A surface that mixes exposed hydrocarbon with acidic and basic side chains poses two problems at once: a partner must cover the nonpolar atoms while compensating the charges it takes out of water. The site considered here, on a DUF86 domain-containing protein from Anaerolineae, is such a surface.

The target sequence is MNERDKTRLADMLDAARTAVAFTVGRTRESLDSDLMFTFAAVRAIEIVGEAAAQVSQPAREQLNHIPWHNIIGMRNRIVHEYMNVDNDIVWEVLTRNLPFLIRQLEKFNSETDDIEPS

The starting binder, a 92-residue minibinder, is GAEERLERLQALQFEFAALSERFRRLRREAEDAGDEARLRRVAALRRPPSRISEEVAGHAEDVKSGRGEFTERDNRELRRLVEDFRDRLRRV

The two are predicted to dock like this:
């Protein structure tokens, strides 16, 4: 796995962690009433998708438990025509898809940390 | 109280998110310019944002699950990490 792939994976993990952490103390309805939260969540999802799209095919095959097509396409699922955001889907991404992604990336990091000198 | 402590954690989360955006922008600029020296400095700065994101996620989960509180000491320690990252980022 090359350094550019590692950078993109780190971006995915950091953005996903940030997005999920924002949900603490919030509910699905917070997306309708707290614009700062909604913008931050949507931006984090965009970052995850953009970084995932730049991960090489060999790296995606090495991390084949990650649903790359779904992760890359998350932004398109959230934005309807004319830039309308579907907050039900945003909440599902924050509470299901991103926690799963975090677990897969953390598992991979722990496995490669065993190999790399510190 | 607990609500005030959660608000402090959230404020650090927003600050870190803004710094992370700046970091990614500076990295993109160095890549576009082919600035190898700057790219090396960016690469050397990879660990602070990963550490901060991990710490934020851990504190958030502890609060959500009731396993811990975001204490004044926790806030001071996380703020130090965020401020150090900001300072180092200025030198990129």
């Amino acid at each position: 796995m090359n350094e550019r792939d590692k950078t993109r994976l780190a971006d995915m993990l950091d953005a996903a962690r940030t997005a999920v952490a924002f949900t603490v103390g919030r509910t699905r309805e917070s997306l309708d009433s707290d614009l700062m939260f909604t913008f931050a969540a949507v931006r984090a999802i965009e970052i995850v998708g953009e970084a995932a799209a730049q991960v090489s095919q060999p790296a995606r095959e090495q991390l084949n438990h990650i649903p790359w097509h779904n992760i890359i396409g998350m932004r398109n699922r959230i934005v309807h025509e004319y830039m309308n955001v579907d907050n039900d889907i945003v909440w599902e991404v924050l509470t299901r898809n991103l926690p799963f992604l975090i677990r897969q990336l953390e598992k991979f990091n722990s496995e490669t940390d065993d190999i790399e000198p510190s | 109280g607990a609500e005030e402590r959660l608000e402090r954690l959230q404020a650090l989360q927003f600050e870190f998110a803004a710094l992370s955006e700046r970091f990614r922008r500076l990295r993109r600029e160095a890549e576009d310019a082919g600035d190898e020296a700057r790219l090396r400095r960016v690469a050397a700065l990879r660990r602070p944002p990963s550490r901060i994101s991990e710490e934020v996620a851990g504190h958030a989960e502890d609060v959500k699950s009731g396993r811990g509180e975001f204490t004044e000491r926790d806030n001071r320690e996380l703020r130090r990490l965020v401020e150090d990252f900001r300072d180092r980022l200025r030198r990129v």

Two binder helices form the interface. The first runs from the target's nonpolar A21, F22 and V24 toward its charged R8, D11 and R43, while the second crosses target D14 and R17. All structures and outcomes are computed, not measured, each effect coming from a comparison of predicted complexes. Every variant carries one binder substitution and is judged against the baseline, the best design up to that point.

With E54->R, in the second helix, predicted affinity rises. The glutamate lies against target R17; the arginine stays there, despite the matching charge, and adds a salt bridge to target E116. Binder R47 also gains a hydrogen bond to the backbone of target S118. A better hold on the target's C-terminal tail plausibly outweighs the repulsion, and this variant becomes the baseline.

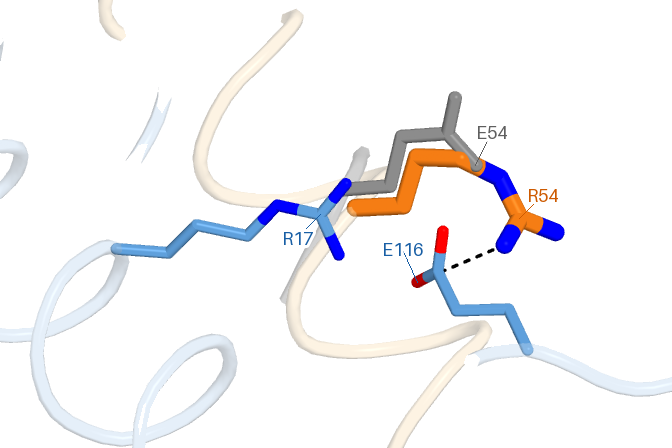
E54->R beside target R17 and E116, with the old side chain gray, the new one orange and target residues blue. In every panel, a dashed line is a polar contact in that particular model; the text goes by what most predictions agree on, which may be fewer bonds.

R46->D, earlier in the same helix, sends computed binding down sharply. The arginine forms a salt bridge with target E3 and a hydrogen bond to the backbone of target D114. Aspartate, short and negative, finds no lasting partner, and the bond from binder R47 to the tail disappears too.

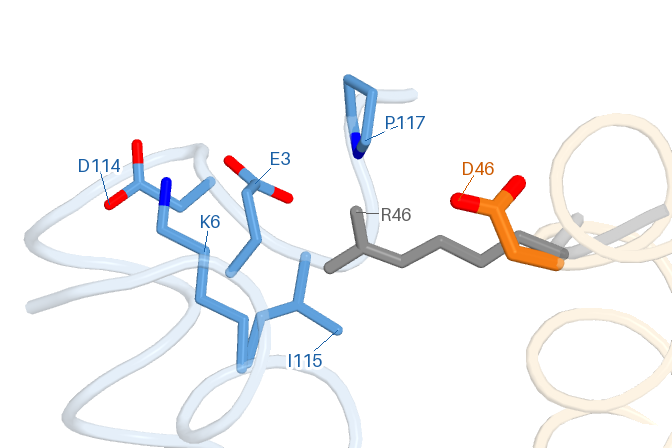
R46->D with target E3, D114 and nearby residues.

The variant R46->I is expected to be a much weaker binder than the baseline. Isoleucine merely grazes target P117 and replaces neither polar interaction. Since a neutral side chain suffers here as well as an acidic one, the likely cause is the loss of arginine's reach, charge and hydrogen-bond donors.

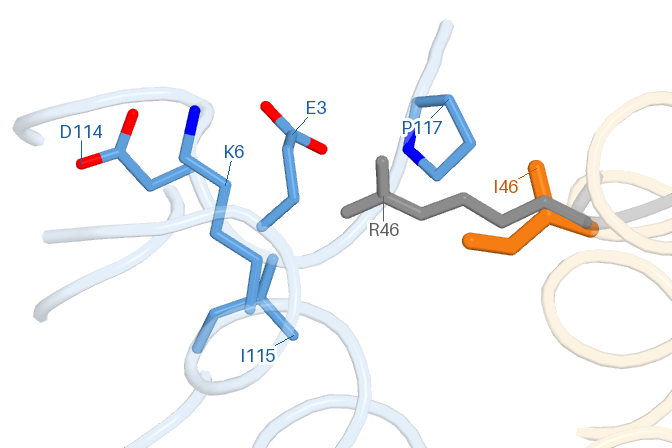
R46->I with target E3, D114 and P117.

For A60->Y, in the second helix, predicted affinity falls steeply. Alanine rests against target A21, and tyrosine covers both A21 and V24. However, binder Q13 moves its hydrogen bond from the backbone of target A21 to that of T18, and binder K64 leaves target V24. The ring appears too bulky for this close approach, unsettling its neighbours.

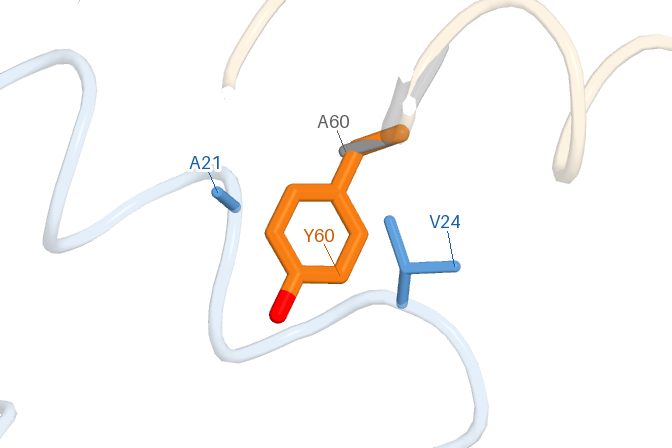
A60->Y against target A21 and V24.

P49->K, also in the second helix, leaves computed binding essentially unchanged. Proline only brushes target D14, whereas lysine forms a salt bridge with it, and binder S53 loses some contact with that aspartate. The new ion pair may only repay the cost of desolvating and ordering a flexible side chain. The baseline keeps its proline.

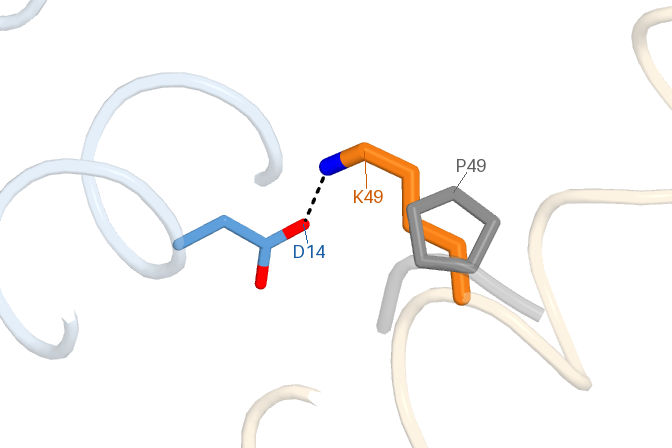
P49->K next to target D14.

When E31->W is made in the first helix, computed binding goes down by a wide margin. The glutamate's salt bridge to target R8 gives way to contact between the indole and target R4. This basic edge of the site seems better served by a countercharge than by a large aromatic surface.

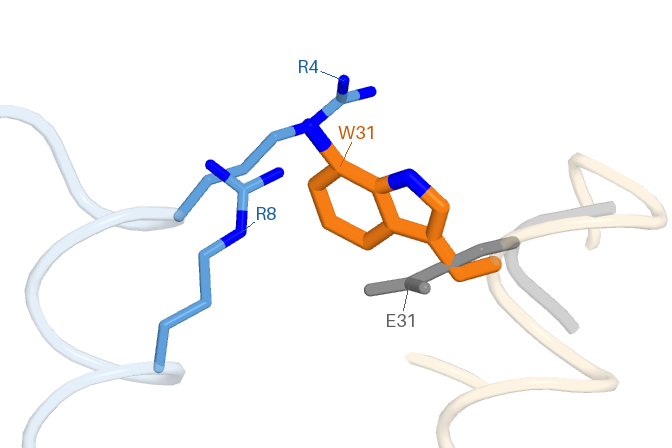
E31->W with target R4 and R8.

P49->G gives what is expected to be a weaker binder. Glycine makes no persistent contact, and hydrogen bonds are lost from binder R47 to target S118 and from binder S53 to target R17. Proline itself offers the target little, so the inferred cause is indirect: a more flexible backbone may position the neighbouring side chains less well.

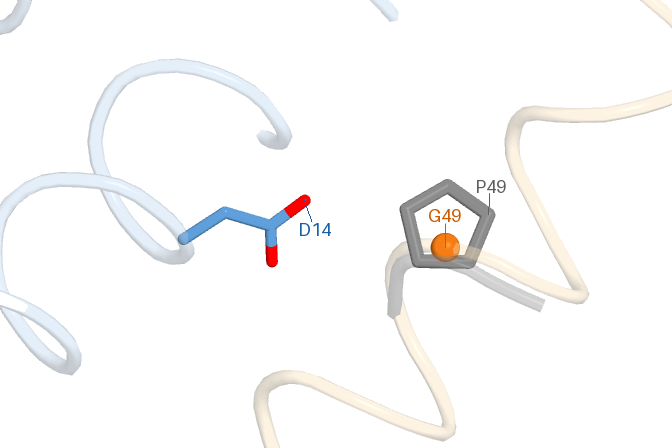
P49->G near target D14.

After S50->L, one residue along, predicted affinity holds about level. Serine lies against target E116; leucine keeps that contact, reaches target A10 and L13, and hydrogen-bonds through its backbone to target R17. Around target D14, binder S53 loses its hydrogen bond while binder F16, S20 and R24 move in. The added burial may be offset by this rearrangement, and the substitution is not retained.

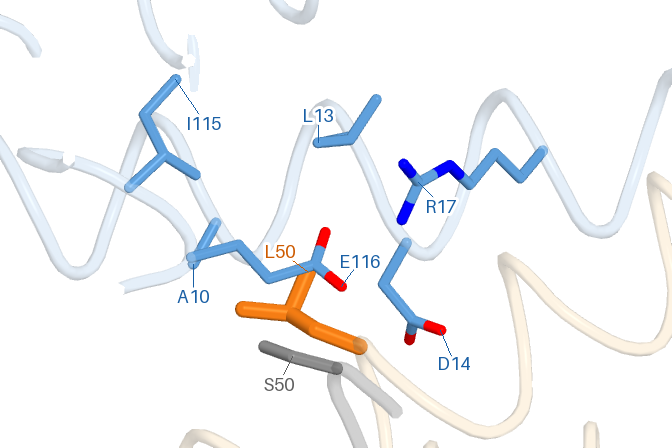
S50->L among target A10, L13, D14, R17 and E116.

R54->F makes predicted affinity fall. Phenylalanine still lies along target R17 and removes the repulsion, but it cannot pair with target E116, and binder K64 slips off target V24. Glutamate and phenylalanine both touch R17 and both trail arginine, which points to the E116 salt bridge as the valuable feature of this position.

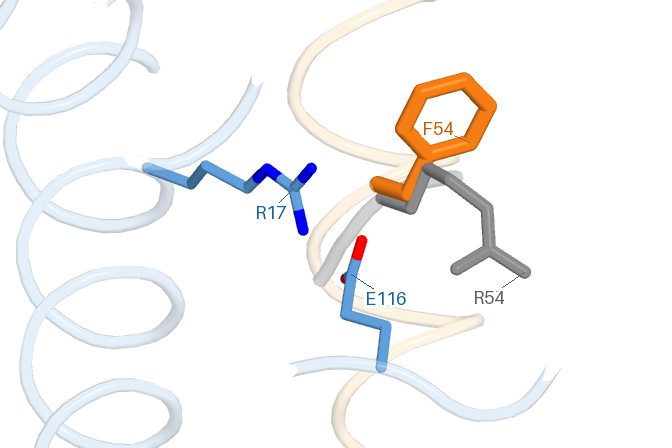
R54->F between target R17 and E116.

With R27->H, in the first helix, computed binding goes down. Histidine preserves the contact with target T7 and avoids arginine's unfavourable proximity to target R8, but the salt bridge to target D11 is gone. Shorter and mostly uncharged, it is probably a poor partner for that carboxylate.

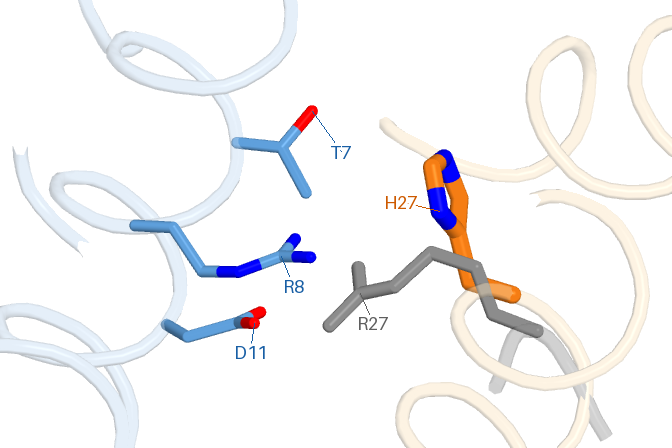
R27->H with target T7, R8 and D11.

P49->V yields a variant expected to be a stronger binder. Like proline, valine only skims target D14. Hydrogen bonds from binder Q10 to target V24 and from binder S53 to target R17 lapse, as does the close approach of binder R54 to R17. The contacts do not explain the gain, especially as glycine relieves the same repulsion without benefit. Valine joins R54 in the baseline.

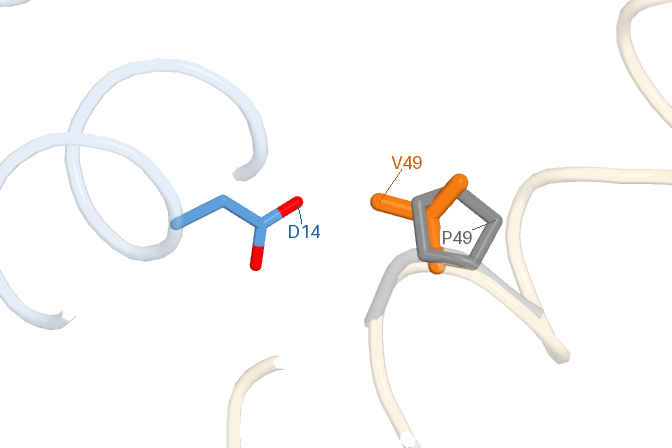
P49->V beside target D14.

On making A17->W in the first helix, predicted affinity falls. Alanine touches only target F22, while tryptophan spreads across target T18, F22, A40, R43, A44 and I47. Binder Q10 regains its hydrogen bond, but binder R24 loses close contact with target D11. The indole may wedge the surfaces apart, so a broader footprint need not mean a better fit.

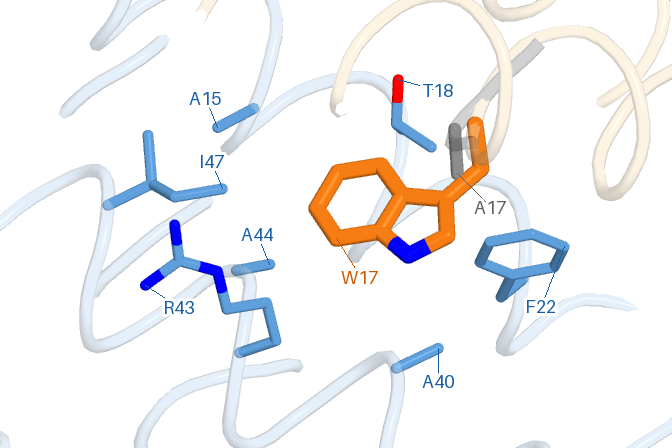
A17->W among target T18, F22, A40, R43, A44 and I47.

Q10->R, nearer the start of that helix, makes no appreciable difference to computed binding. In this baseline the glutamine only lightly meets target V24 and R26. Arginine hydrogen-bonds to the backbone of target V24 and G25, but it also lies against the positively charged R26, and binder K64 loses contact with V24. Gains and costs seem to cancel, and glutamine stays.

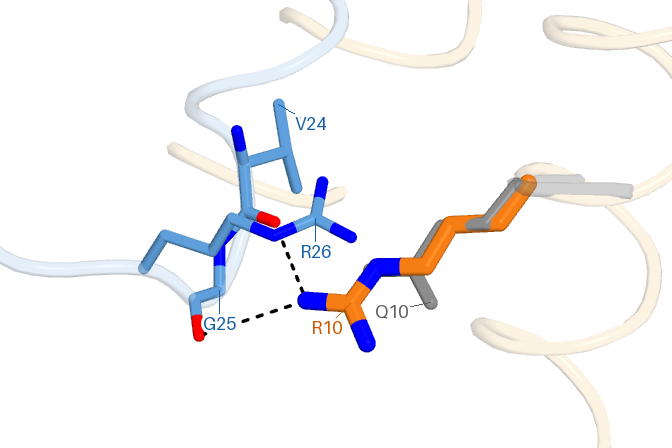
Q10->R at the target loop of V24, G25 and R26.

R24->E, in the first helix, brings a large fall in predicted affinity. The binder's arginine lies across target D11 and I47, well matched to an acid beside a hydrophobic residue. Glutamate gives up I47 and sets its own negative charge next to D11, a likely source of repulsion. A new contact between binder F14 and target F37 does not compensate.

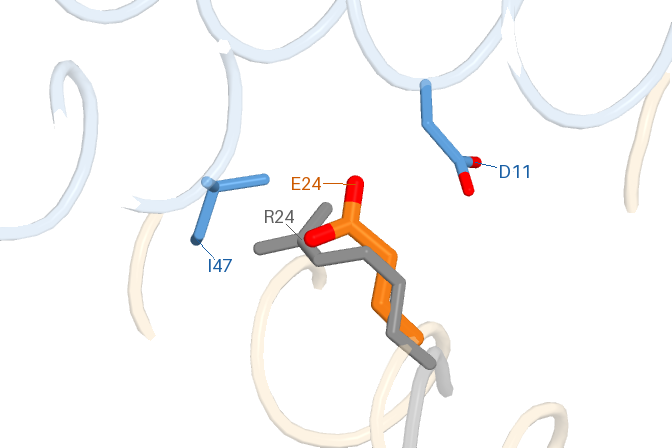
R24->E with target D11 and I47.

With Q13->I, also in the first helix, computed binding goes up. Isoleucine gives up glutamine's hydrogen bond to the backbone of target A21 but keeps the contacts with A21 and F22. Meanwhile binder L6 settles against target V24 and G25, and binder L9 against V24. A compact hydrophobic side chain apparently lets this stretch of helix seal the nonpolar patch more fully. The substitution is carried into the baseline.

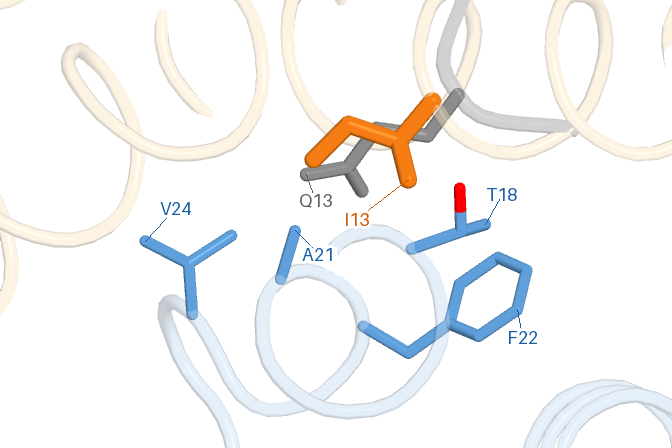
Q13->I against target A21 and F22, with T18 and V24 nearby.

For R47->S, in the second helix, predicted affinity stays much the same. The hydrogen bond to the backbone of target S118 is replaced by contact with target P117, while binder R46 gains a salt bridge to target D11 and binder S53 closes on target D14. The bond to S118 thus looks dispensable, perhaps because neighbours adjust. The baseline is unchanged.

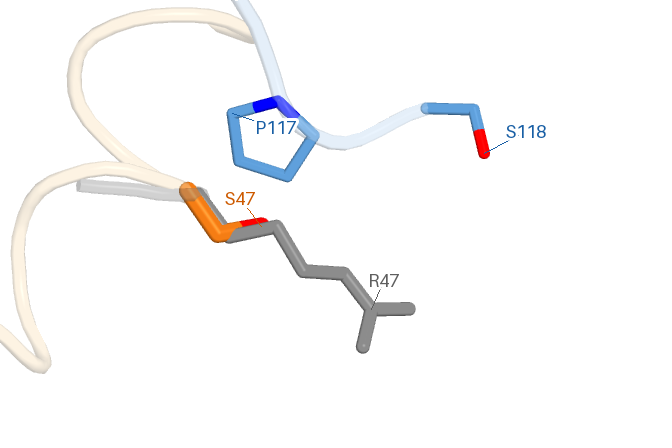
R47->S beside target P117 and S118.

The best design overall is E54->R + P49->V + Q13->I. It is expected to be a much stronger binder than the starting design, and its interface is predicted with confidence.

Its sequence is GAEERLERLQALIFEFAALSERFRRLRREAEDAGDEARLRRVAALRRPVSRISREVAGHAEDVKSGRGEFTERDNRELRRLVEDFRDRLRRV

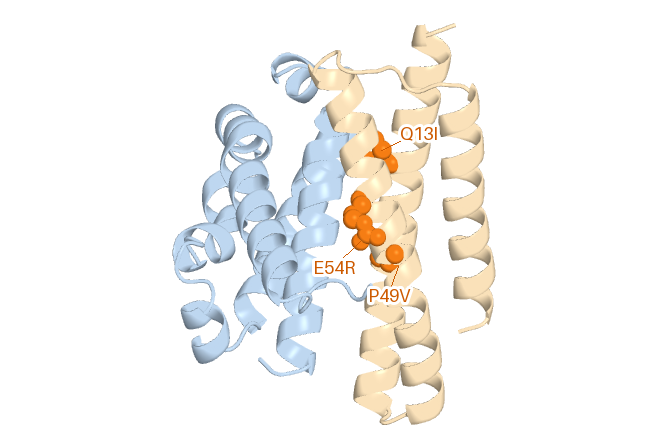
The final complex, with the target pale blue, the binder pale orange and the side chains that differ from the start as orange spheres.

At the target's A21, F22 and V24, the predictions favour a close-fitting hydrophobic cover. Binder L6, L9, I13, F14 and V63 supply it, with isoleucine preferred to glutamine at position 13. The alanines at binder positions 17 and 60 are best left small, since large aromatics there add contacts yet lower predicted affinity.

Elsewhere the predictions favour long side chains of complementary charge: binder R24 and R27 at target D11, and binder R54 at target E116. Binder R46 is also sensitive to replacement, although its partner varies between models and is target D14 in the final one. Facing the target's basic residues, binder E21 pairs with R43, an interaction left untested, and glutamate is much preferred to tryptophan at binder position 31.

Binder position 49 does best with valine, for reasons the contacts leave open, while positions 10, 47 and 50 tolerate the alternatives tried. The changes to avoid are glycine at position 49, bulky rings where the helices meet closely, and acidic or neutral replacements for the arginines at binder positions 24, 27, 46 and 54.